# Side-chain swaps in a minibinder against a bacterial cupin

A surface rich in carboxylates invites a positively charged partner, but the problem becomes harder when an arginine and several aromatic rings lie among the acids. A binder must then complement the negative charge, accommodate the positive one and cover the rings. The site studied here, on a bacterial cupin type-2 domain-containing protein, posed this problem.

Target sequence: MSNLFTNLPNDLSNEVFTDLVTSHSVRIERIVSSGQSSPESGWYDQDENEWVLVLEGFGTIIFEDGTEKTLCKGDYLTIPAHQKHKVSKTDPDNLTIWLAVFY

Starting 76-residue minibinder: DAEARARRAIERLERLAADLEAGDAEKYSYRYLYRNYRQVQVKYGRAPGLSPEVRRRIVAVVPRFQEALRRWLEAR

Predicted starting complex, target first:
Amino acid sequence: MSNLFTNLPNDLSNEVFTDLVTSHSVRIERIVSSGQSSPESGWYDQDENEWVLVLEGFGTIIFEDGTEKTLCKGDYLTIPAHQKHKVSKTDPDNLTIWLAVFY
Amino acid sequence: DAEARARRAIERLERLAADLEAGDAEKYSYRYLYRNYRQVQVKYGRAPGLSPEVRRRIVAVVPRFQEALRRWLEAR
């Protein structure tokens, strides 16, 4: 029996990733953030499609073309493979809990 | 093709490991480092049909990267 809102990490100096499902064809992760953001370099250019949902807090995703999308509780989006992006902001005052599916 | 994508992912992770070992990784977010590592470890490490050469490279780079990241984080 598992719950995405329990067993939250105590040390959030970095984001914490927890595998929920792992296989070569699909991955599901919980990510817990506390104000982290990406530095200027290191755009994500991943081979998988990513469907991402915010369950608590908020996070802003920036794309290489400068488009920004801020996801709050209940918001989701799909990032196609090879669409360069990074997380530019996460809620500095509360935990942000993300659910990410890679396929 | 999957073999070519795996090779590119491995090369990227090898470069990141080298940057971590050299102390030259402050330009990367932790999420970027973690995501590149997991793509090789899981997506390609569990992929069917990869050549033995590619599988050997995955087996080599994953623990190298893990140790490099651990040392980098401890030294900060």
């Amino acid at each position: 029996m598992s719950n995405l809102f329990t067993n939250l990490p105590n040390d959030l100096s970095n984001e914490v990733f927890t595998d929920l499902v792992t296989s070569h064809s699909v991955r599901i992760e919980r990510i817990v953030s506390s104000g982290q953001s990406s530095p200027e370099s290191g755009w994500y250019d991943q081979d998988e499609n990513e469907w991402v949902l915010v369950l608590e807090g908020f996070g802003t995703i920036i794309f290489e073309d400068g488009t920004e999308k801020t996801l709050c509780k209940g918001d989701y989006l799909t990032i196609p493979a090879h669409q360069k992006h990074k997380v530019s902001k996460t809620d500095p005052d509360n935990l942000t809990i993300w659910l990410a599916v890679f396929y | 093709d999957a073999e070519a994508r795996a090779r590119r992912a491995i090369e990227r992770l090898e470069r990141l490991a080298a940057d971590l070992e050299a102390g030259d990784a402050e330009k990367y977010s932790y999420r970027y480092l973690y995501r590149n590592y997991r793509q090789v470890q899981v997506k390609y490490g569990r992929a069917p049909g990869l050549s033995p050469e590619v599988r050997r490279r995955i087996v080599a780079v994953v623990p190298r990267f893990q140790e490099a990241l651990r040392r980098w984080l401890e030294a900060r």

All structures and binding outcomes described here were computed, and none was measured. The binder faced the target mainly through its second helix and the preceding loop. Each trial altered the best design so far, termed the working design, and was compared with it. Target residues are labelled as such; all others belong to the binder.

## Trial 1: Arg12Glu, Glu26Lys and Arg46His

Arg12, in the first helix, grazed target Asp45, and loop residue Glu26 grazed target Pro39. Arg46, in the second helix, hydrogen-bonded to the backbone of target Thr22 and lay against target His24. Together the swaps were predicted to impair binding and were dropped. Glu12 made no stable contact, Lys26 stayed marginal, and His46 retained only target His24. The shorter histidine may have cost a useful hydrogen bond, although its effect was not isolated.

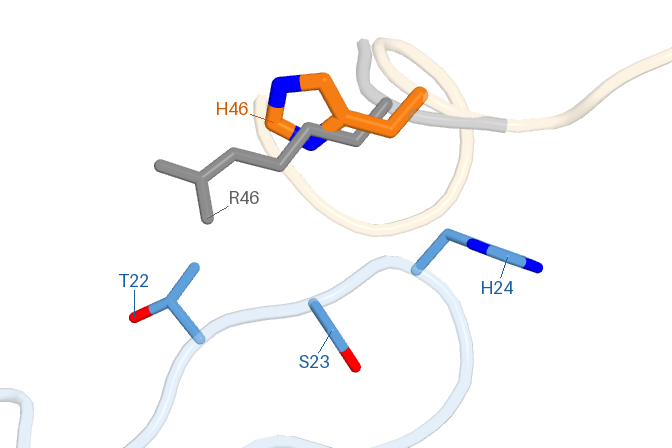
Arg46His beside target Thr22, Ser23 and His24, with the old side chain gray, the new one orange and target residues blue. These views use one predicted model apiece and draw its polar contacts as dashes; the description keeps to bonds found in a majority of the models.

## Trial 2: Ala9Arg

Ala9, in the first helix, made only glancing contact with target Asp47. The arginine variant was expected to be a stronger binder and became the working design. Arg9 formed salt bridges with target Asp45 and Asp47 and hydrogen-bonded to the backbone of the former, while Arg12 also paired with target Asp45. In this setting, a long cation probably helped by reaching an acidic loop that alanine scarcely could.

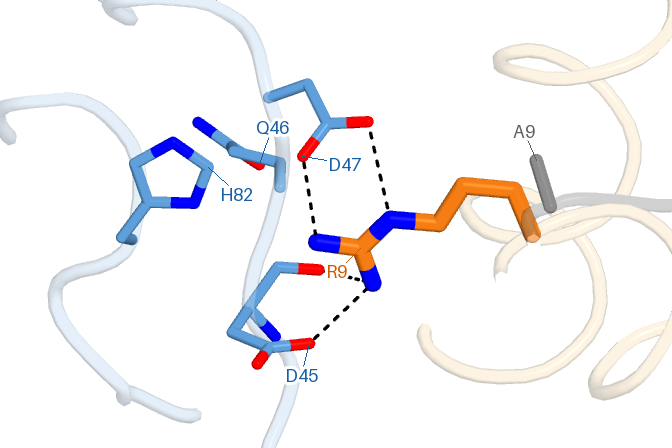
Ala9Arg with target Asp45, Gln46, Asp47 and His82.

## Trial 3: Arg9Tyr, Arg12Asp and Tyr32Asn

Both arginines were paired with the target's acidic loop, and Tyr32, in the second helix, rested on target Gly42, Trp43 and Tyr44. The combination was predicted to impair binding and was set aside. Tyr9 met target Asp47 and hydrogen-bonded to target His82, Asp12 had no lasting partner, and Asn32 traded ring contacts for hydrogen bonds to the target backbone. Lost charge pairing or lost packing could have been responsible, even though Arg5 and Lys43 gained salt bridges to target Asp47.

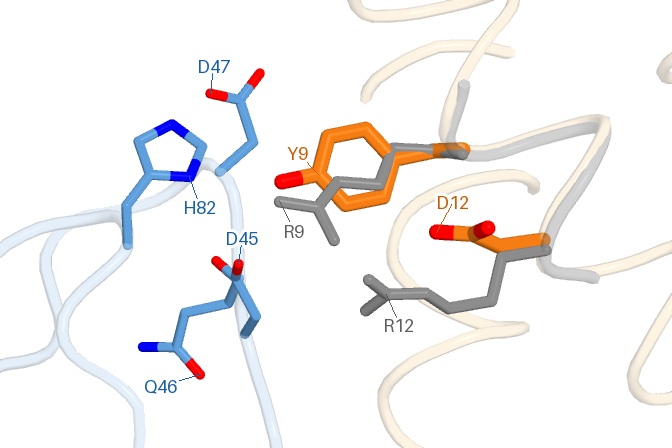
Arg9Tyr and Arg12Asp near target Asp45, Gln46, Asp47 and His82.

## Trial 4: Lys27Gly and Arg38Lys

Loop residue Lys27 made a backbone hydrogen bond with target Ser41. Arg38, in the second helix, paired with target Asp19 but lay near the like charge of target Arg27. These swaps were predicted to improve binding, and both were carried forward. Gly27 only brushed the target, whereas Lys38 kept the salt bridge and settled against target Arg27. Lysine's smaller charged group may have eased repulsion, though a more flexible loop could also have contributed.

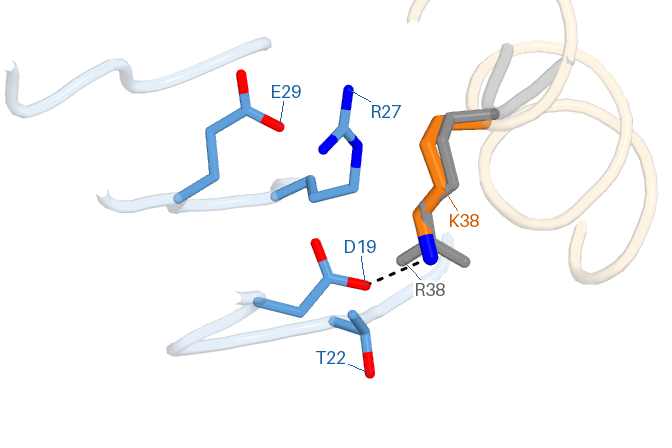
Arg38Lys among target Asp19, Thr22, Arg27 and Glu29.

## Trial 5: Val42Glu and Arg46Asn

Val42, in the second helix, sat against target Thr22 and Arg27, while Arg46 now spanned target Thr22, Ser23 and His24. A much weaker binder was expected from these swaps, so neither was kept. Glu42 brought negative charge near target Asp19, and Asn46 lost steady contact altogether. Repulsion and insufficient reach plausibly combined to loosen this end of the helix.

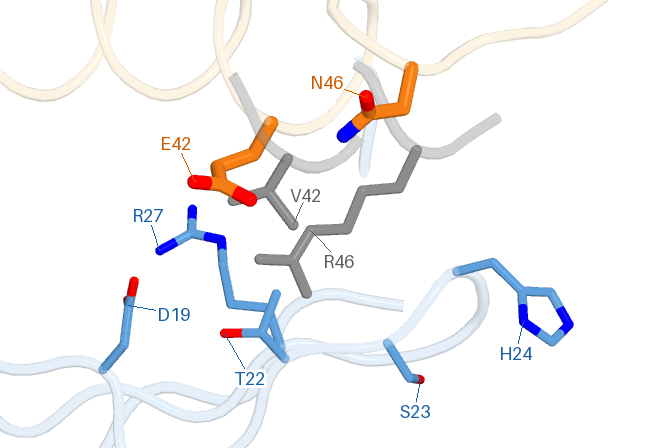
Val42Glu and Arg46Asn with target Asp19, Thr22, Ser23, His24 and Arg27.

## Trial 6: Tyr30Asn and Arg35Asn

In the second helix, Tyr30 covered target Asn14 and Phe17. Arg35 bridged target Glu29 and Glu50 and contacted target Phe102, despite the nearby target Arg27. Binding was predicted to be severely impaired, and the working design stood. Asn30 hydrogen-bonded to target Asn14 but left the phenyl ring, and Asn35 made only faint contacts. Short, neutral amides apparently could not replace the aromatic cover and salt bridges removed together here.

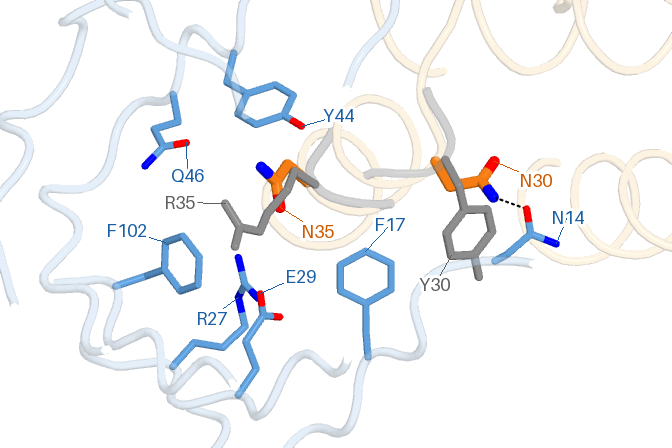
Arg35Asn and Tyr30Asn with target Asn14, Phe17, Arg27, Glu29 and Phe102.

## Trial 7: Arg35Gln, Lys38Arg and Val42Phe

Arg35 held the target's glutamate pair, Lys38 held target Asp19, and Val42 adjoined target Thr22 and Arg27. This variant was expected to be a far weaker binder and was discarded. Gln35 hydrogen-bonded to target Arg27 and Glu29 but formed no salt bridge. Arg38 restored the like-charge encounter with target Arg27, and Phe42 kept valine's partners. The loss of charge at position 35, shared with the previous trial, was a likely but unproven cause.

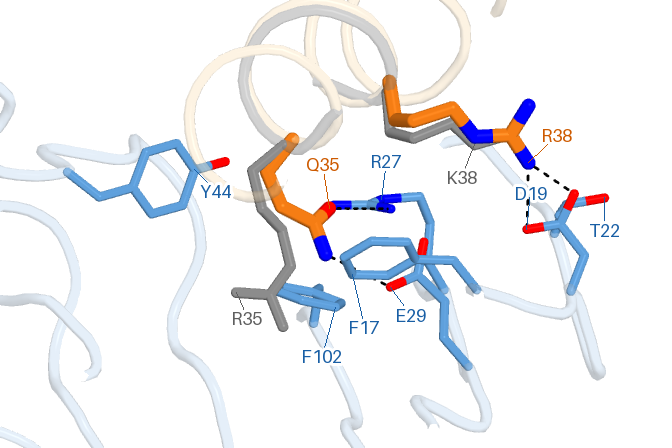
Arg35Gln and Lys38Arg with target Asp19, Arg27, Glu29, Tyr44 and Phe102.

## Trial 8: Ser29Lys, Gln39Glu and Arg46Glu

Loop residue Ser29 touched target Ser38. Gln39, in the second helix, lay along target Gln46, Asp47 and Glu48, bonding to the aspartate's backbone, and Arg46 gripped target Thr22. The swaps were predicted to impair binding greatly and were not retained. Lys29 added contact with target Pro39, and Glu46 shifted from target Thr22 toward His24. Glu39 kept the backbone bond but placed a carboxylate beside target Asp47 and Glu48, a repulsion that probably contributed.

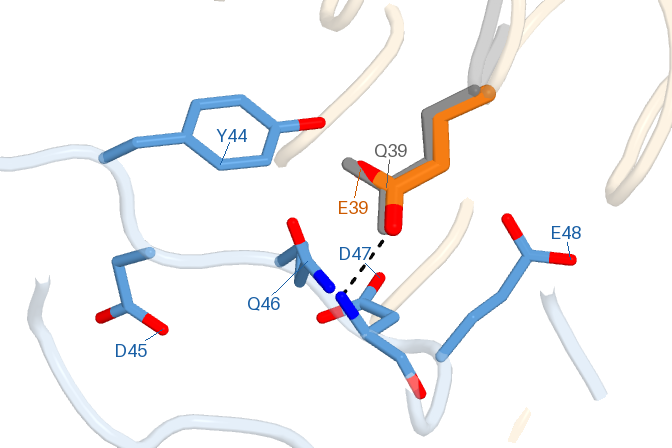
Gln39Glu beside target Tyr44, Asp45, Gln46, Asp47 and Glu48.

## Trial 9: Tyr32Arg and Lys38Val

Tyr32 lay over target Gly42, Trp43 and Tyr44, and Lys38 paired with target Asp19. The variant was expected to be a much weaker binder and went no further. It could not be placed reliably on the target, so its contacts were unknown. Valine could not have preserved the salt bridge, and arginine may have suited the aromatic patch poorly.

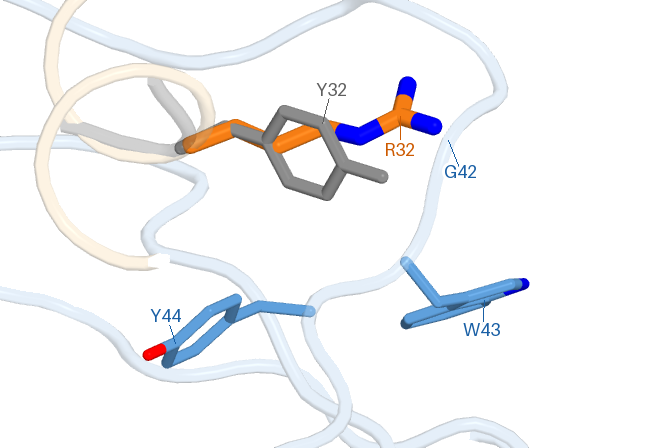
Tyr32Arg with target Gly42, Trp43 and Tyr44.

## Trial 10: Ser29Asn and Gln39Ile

Ser29 contacted target Ser38, and Gln39 bonded to the backbone of the target's acidic loop. Replacing both was predicted to impair binding, leaving the working design unchanged. Asn29 touched target Pro39 instead, while Ile39 retained only target Gln46. Arg9 also lost its salt bridge to target Asp45. Isoleucine's side chain cannot hydrogen-bond, which may have weakened the hold on this loop.

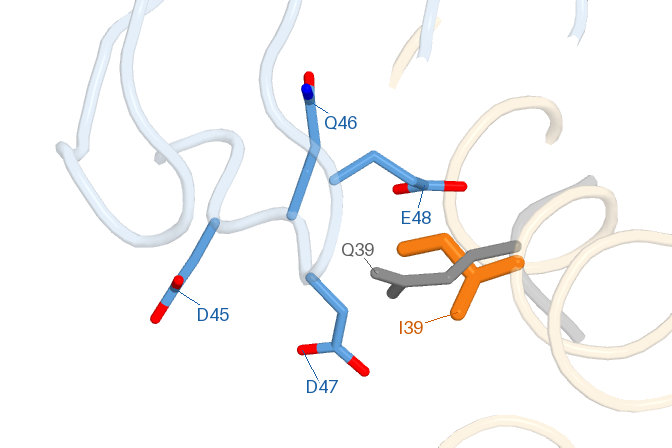
Gln39Ile beside target Asp45, Gln46, Asp47 and Glu48.

## Trial 11: Tyr32Phe

This swap removed only the hydroxyl from the ring resting on target Gly42, Trp43 and Tyr44. Predicted binding was essentially unchanged, and the swap was not adopted. Phe32 kept the same partners, suggesting that the hydroxyl contributed little.

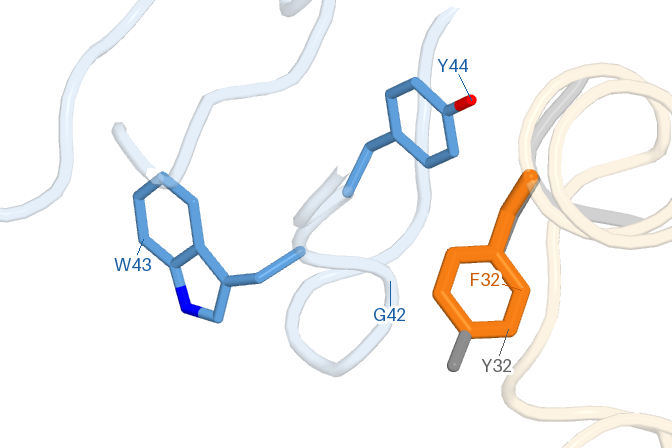
Tyr32Phe against target Gly42, Trp43 and Tyr44.

## Trial 12: Arg5Pro, Ser29Glu and Tyr32Phe

Arg5, in the first helix, grazed target Asp47, Ser29 touched target Ser38, and Tyr32 covered the target's Gly42 to Tyr44 stretch. A stronger binder was expected, and all three swaps entered the working design. Pro5 remained peripheral, and Phe32 now contacted only target Tyr44. Glu29 hydrogen-bonded to target Ser38 and Tyr44 and lay against target Pro39, despite approaching target Glu15. Arg9 lost its salt bridge to target Asp45. Since Tyr32Phe alone had been neutral, the glutamate's new bonds offered the likeliest explanation, though proline's role was not separated.

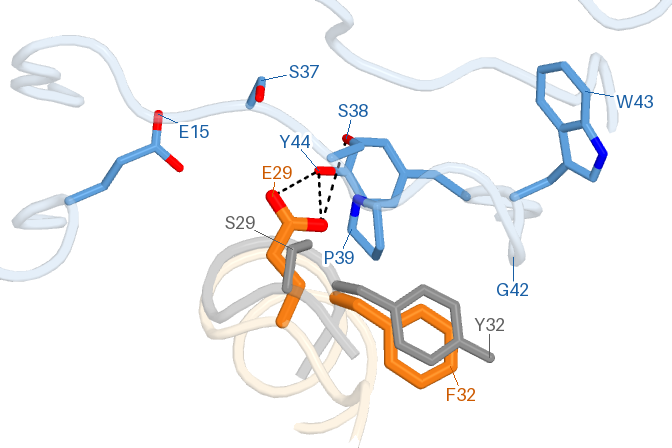
Ser29Glu and Tyr32Phe with target Glu15, Ser38, Pro39, Trp43 and Tyr44.

## Trial 13: Arg31Ser, Arg35Thr and Arg46Ser

Arg31, in the second helix, paired with target Glu15 and lay against target Phe17, Ile31 and Tyr44. Arg35 bridged target Glu29 and Glu50, and Arg46 bonded to target Thr22. The swaps were predicted to impair binding drastically and were rejected. No dependable bound arrangement emerged. Small hydroxyl side chains presumably lacked the reach and charge of the arginines, whose individual importance remained unresolved.

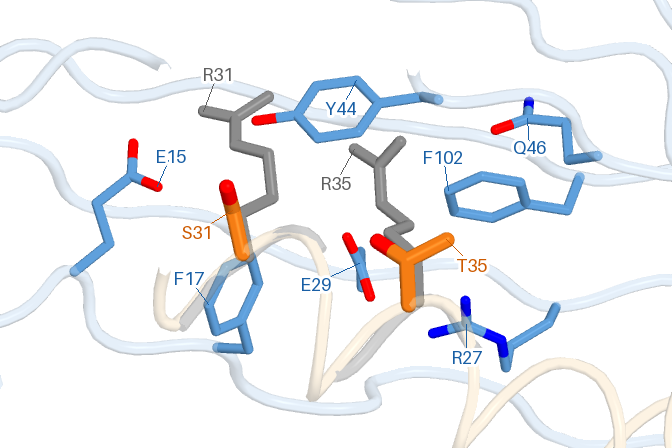
Arg31Ser and Arg35Thr, laid onto the earlier design's pose, with target Glu15, Phe17, Glu29, Tyr44 and Phe102.

## Trial 14: Phe32Met

Phe32 leaned on target Tyr44. Methionine was predicted to make no appreciable difference to binding, so phenylalanine stayed. Met32 preserved that contact, suggesting that nonpolar bulk sufficed here without an aromatic ring.

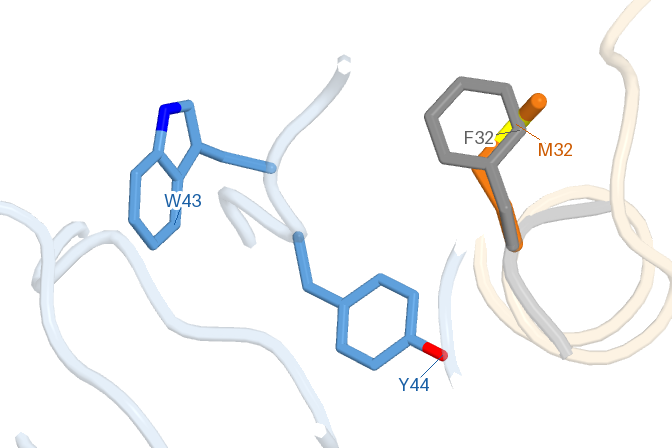
Phe32Met beside target Trp43 and Tyr44.

## Trial 15: Arg9Ala

Arg9 still paired with target Asp47 and bonded to the backbone of target Asp45. The alanine variant was expected to bind about equally well, and arginine was retained. Ala9 merely skimmed target Asp47, so the contacts did not explain the result. Arginine's earlier benefit may have depended on its since-lost salt bridge to target Asp45, or become redundant after later swaps.

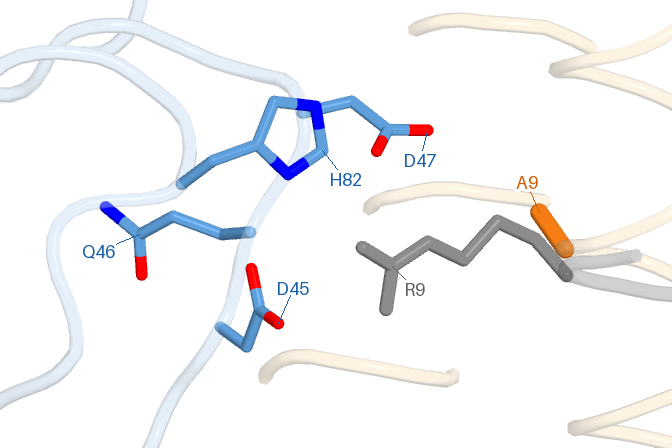
Arg9Ala with target Asp45, Gln46, Asp47 and His82.

## Trial 16: Gly27His

Gly27 lay at the edge of the interface, just brushing target Pro39. Histidine left predicted binding about the same and was not carried forward. It made no persistent target contact. This tolerance suggested that glycine's flexibility was unimportant, at least in this design.

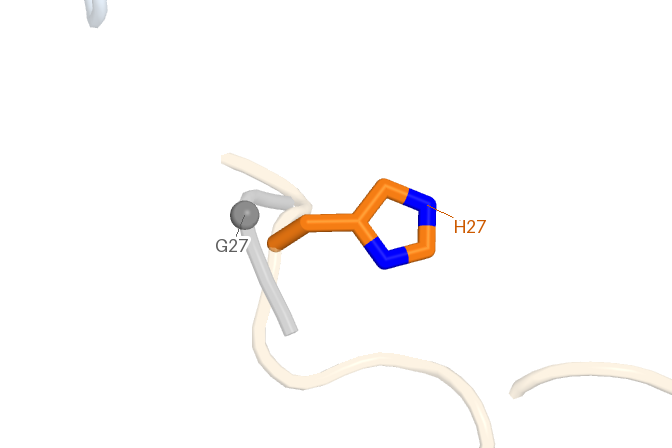
Gly27His, with no target residue close enough to be drawn.

## The final design and the target's preferences

The best design overall came from trial 12 and carried Arg5Pro, Ala9Arg, Lys27Gly, Ser29Glu, Tyr32Phe and Arg38Lys. It was expected to be a far stronger binder than the starting design, and its interface was modelled with confidence.

Final sequence: DAEAPARRRIERLERLAADLEAGDAEGYEYRFLYRNYKQVQVKYGRAPGLSPEVRRRIVAVVPRFQEALRRWLEAR

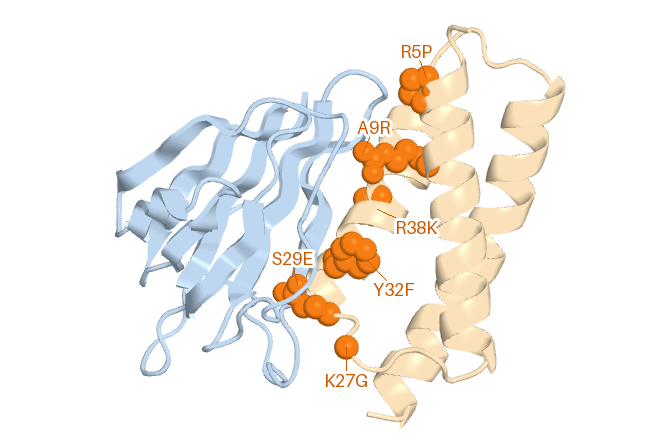
The final complex, with the target pale blue, the binder pale orange and side chains that differ from the start as orange spheres.

The predictions favored long cations along the second helix: Arg31 for target Glu15, Arg35 for target Glu29 and Glu50, Lys38 for target Asp19, and Arg46 for hydrogen bonds to target Thr22. They also favored a neutral hydrogen-bonding Gln39 against the acidic loop and a Glu29 reaching target Ser38 and Tyr44. Most of these preferences were inferred from combined swaps.

Nonpolar contact completed the modelled interface, with Tyr30 and Tyr34 over target Phe17, Val42 beside target Thr22, and an aromatic residue or methionine at position 32. Position 27 was tolerant, and Arg9 helped in one setting but was dispensable in another. The predictions disfavored variants that shortened the second helix's arginines, removed the charge at position 38, stripped the hydrogen-bonding side chain from position 39, or placed carboxylates at positions 39 and 42, next to the target's own acids.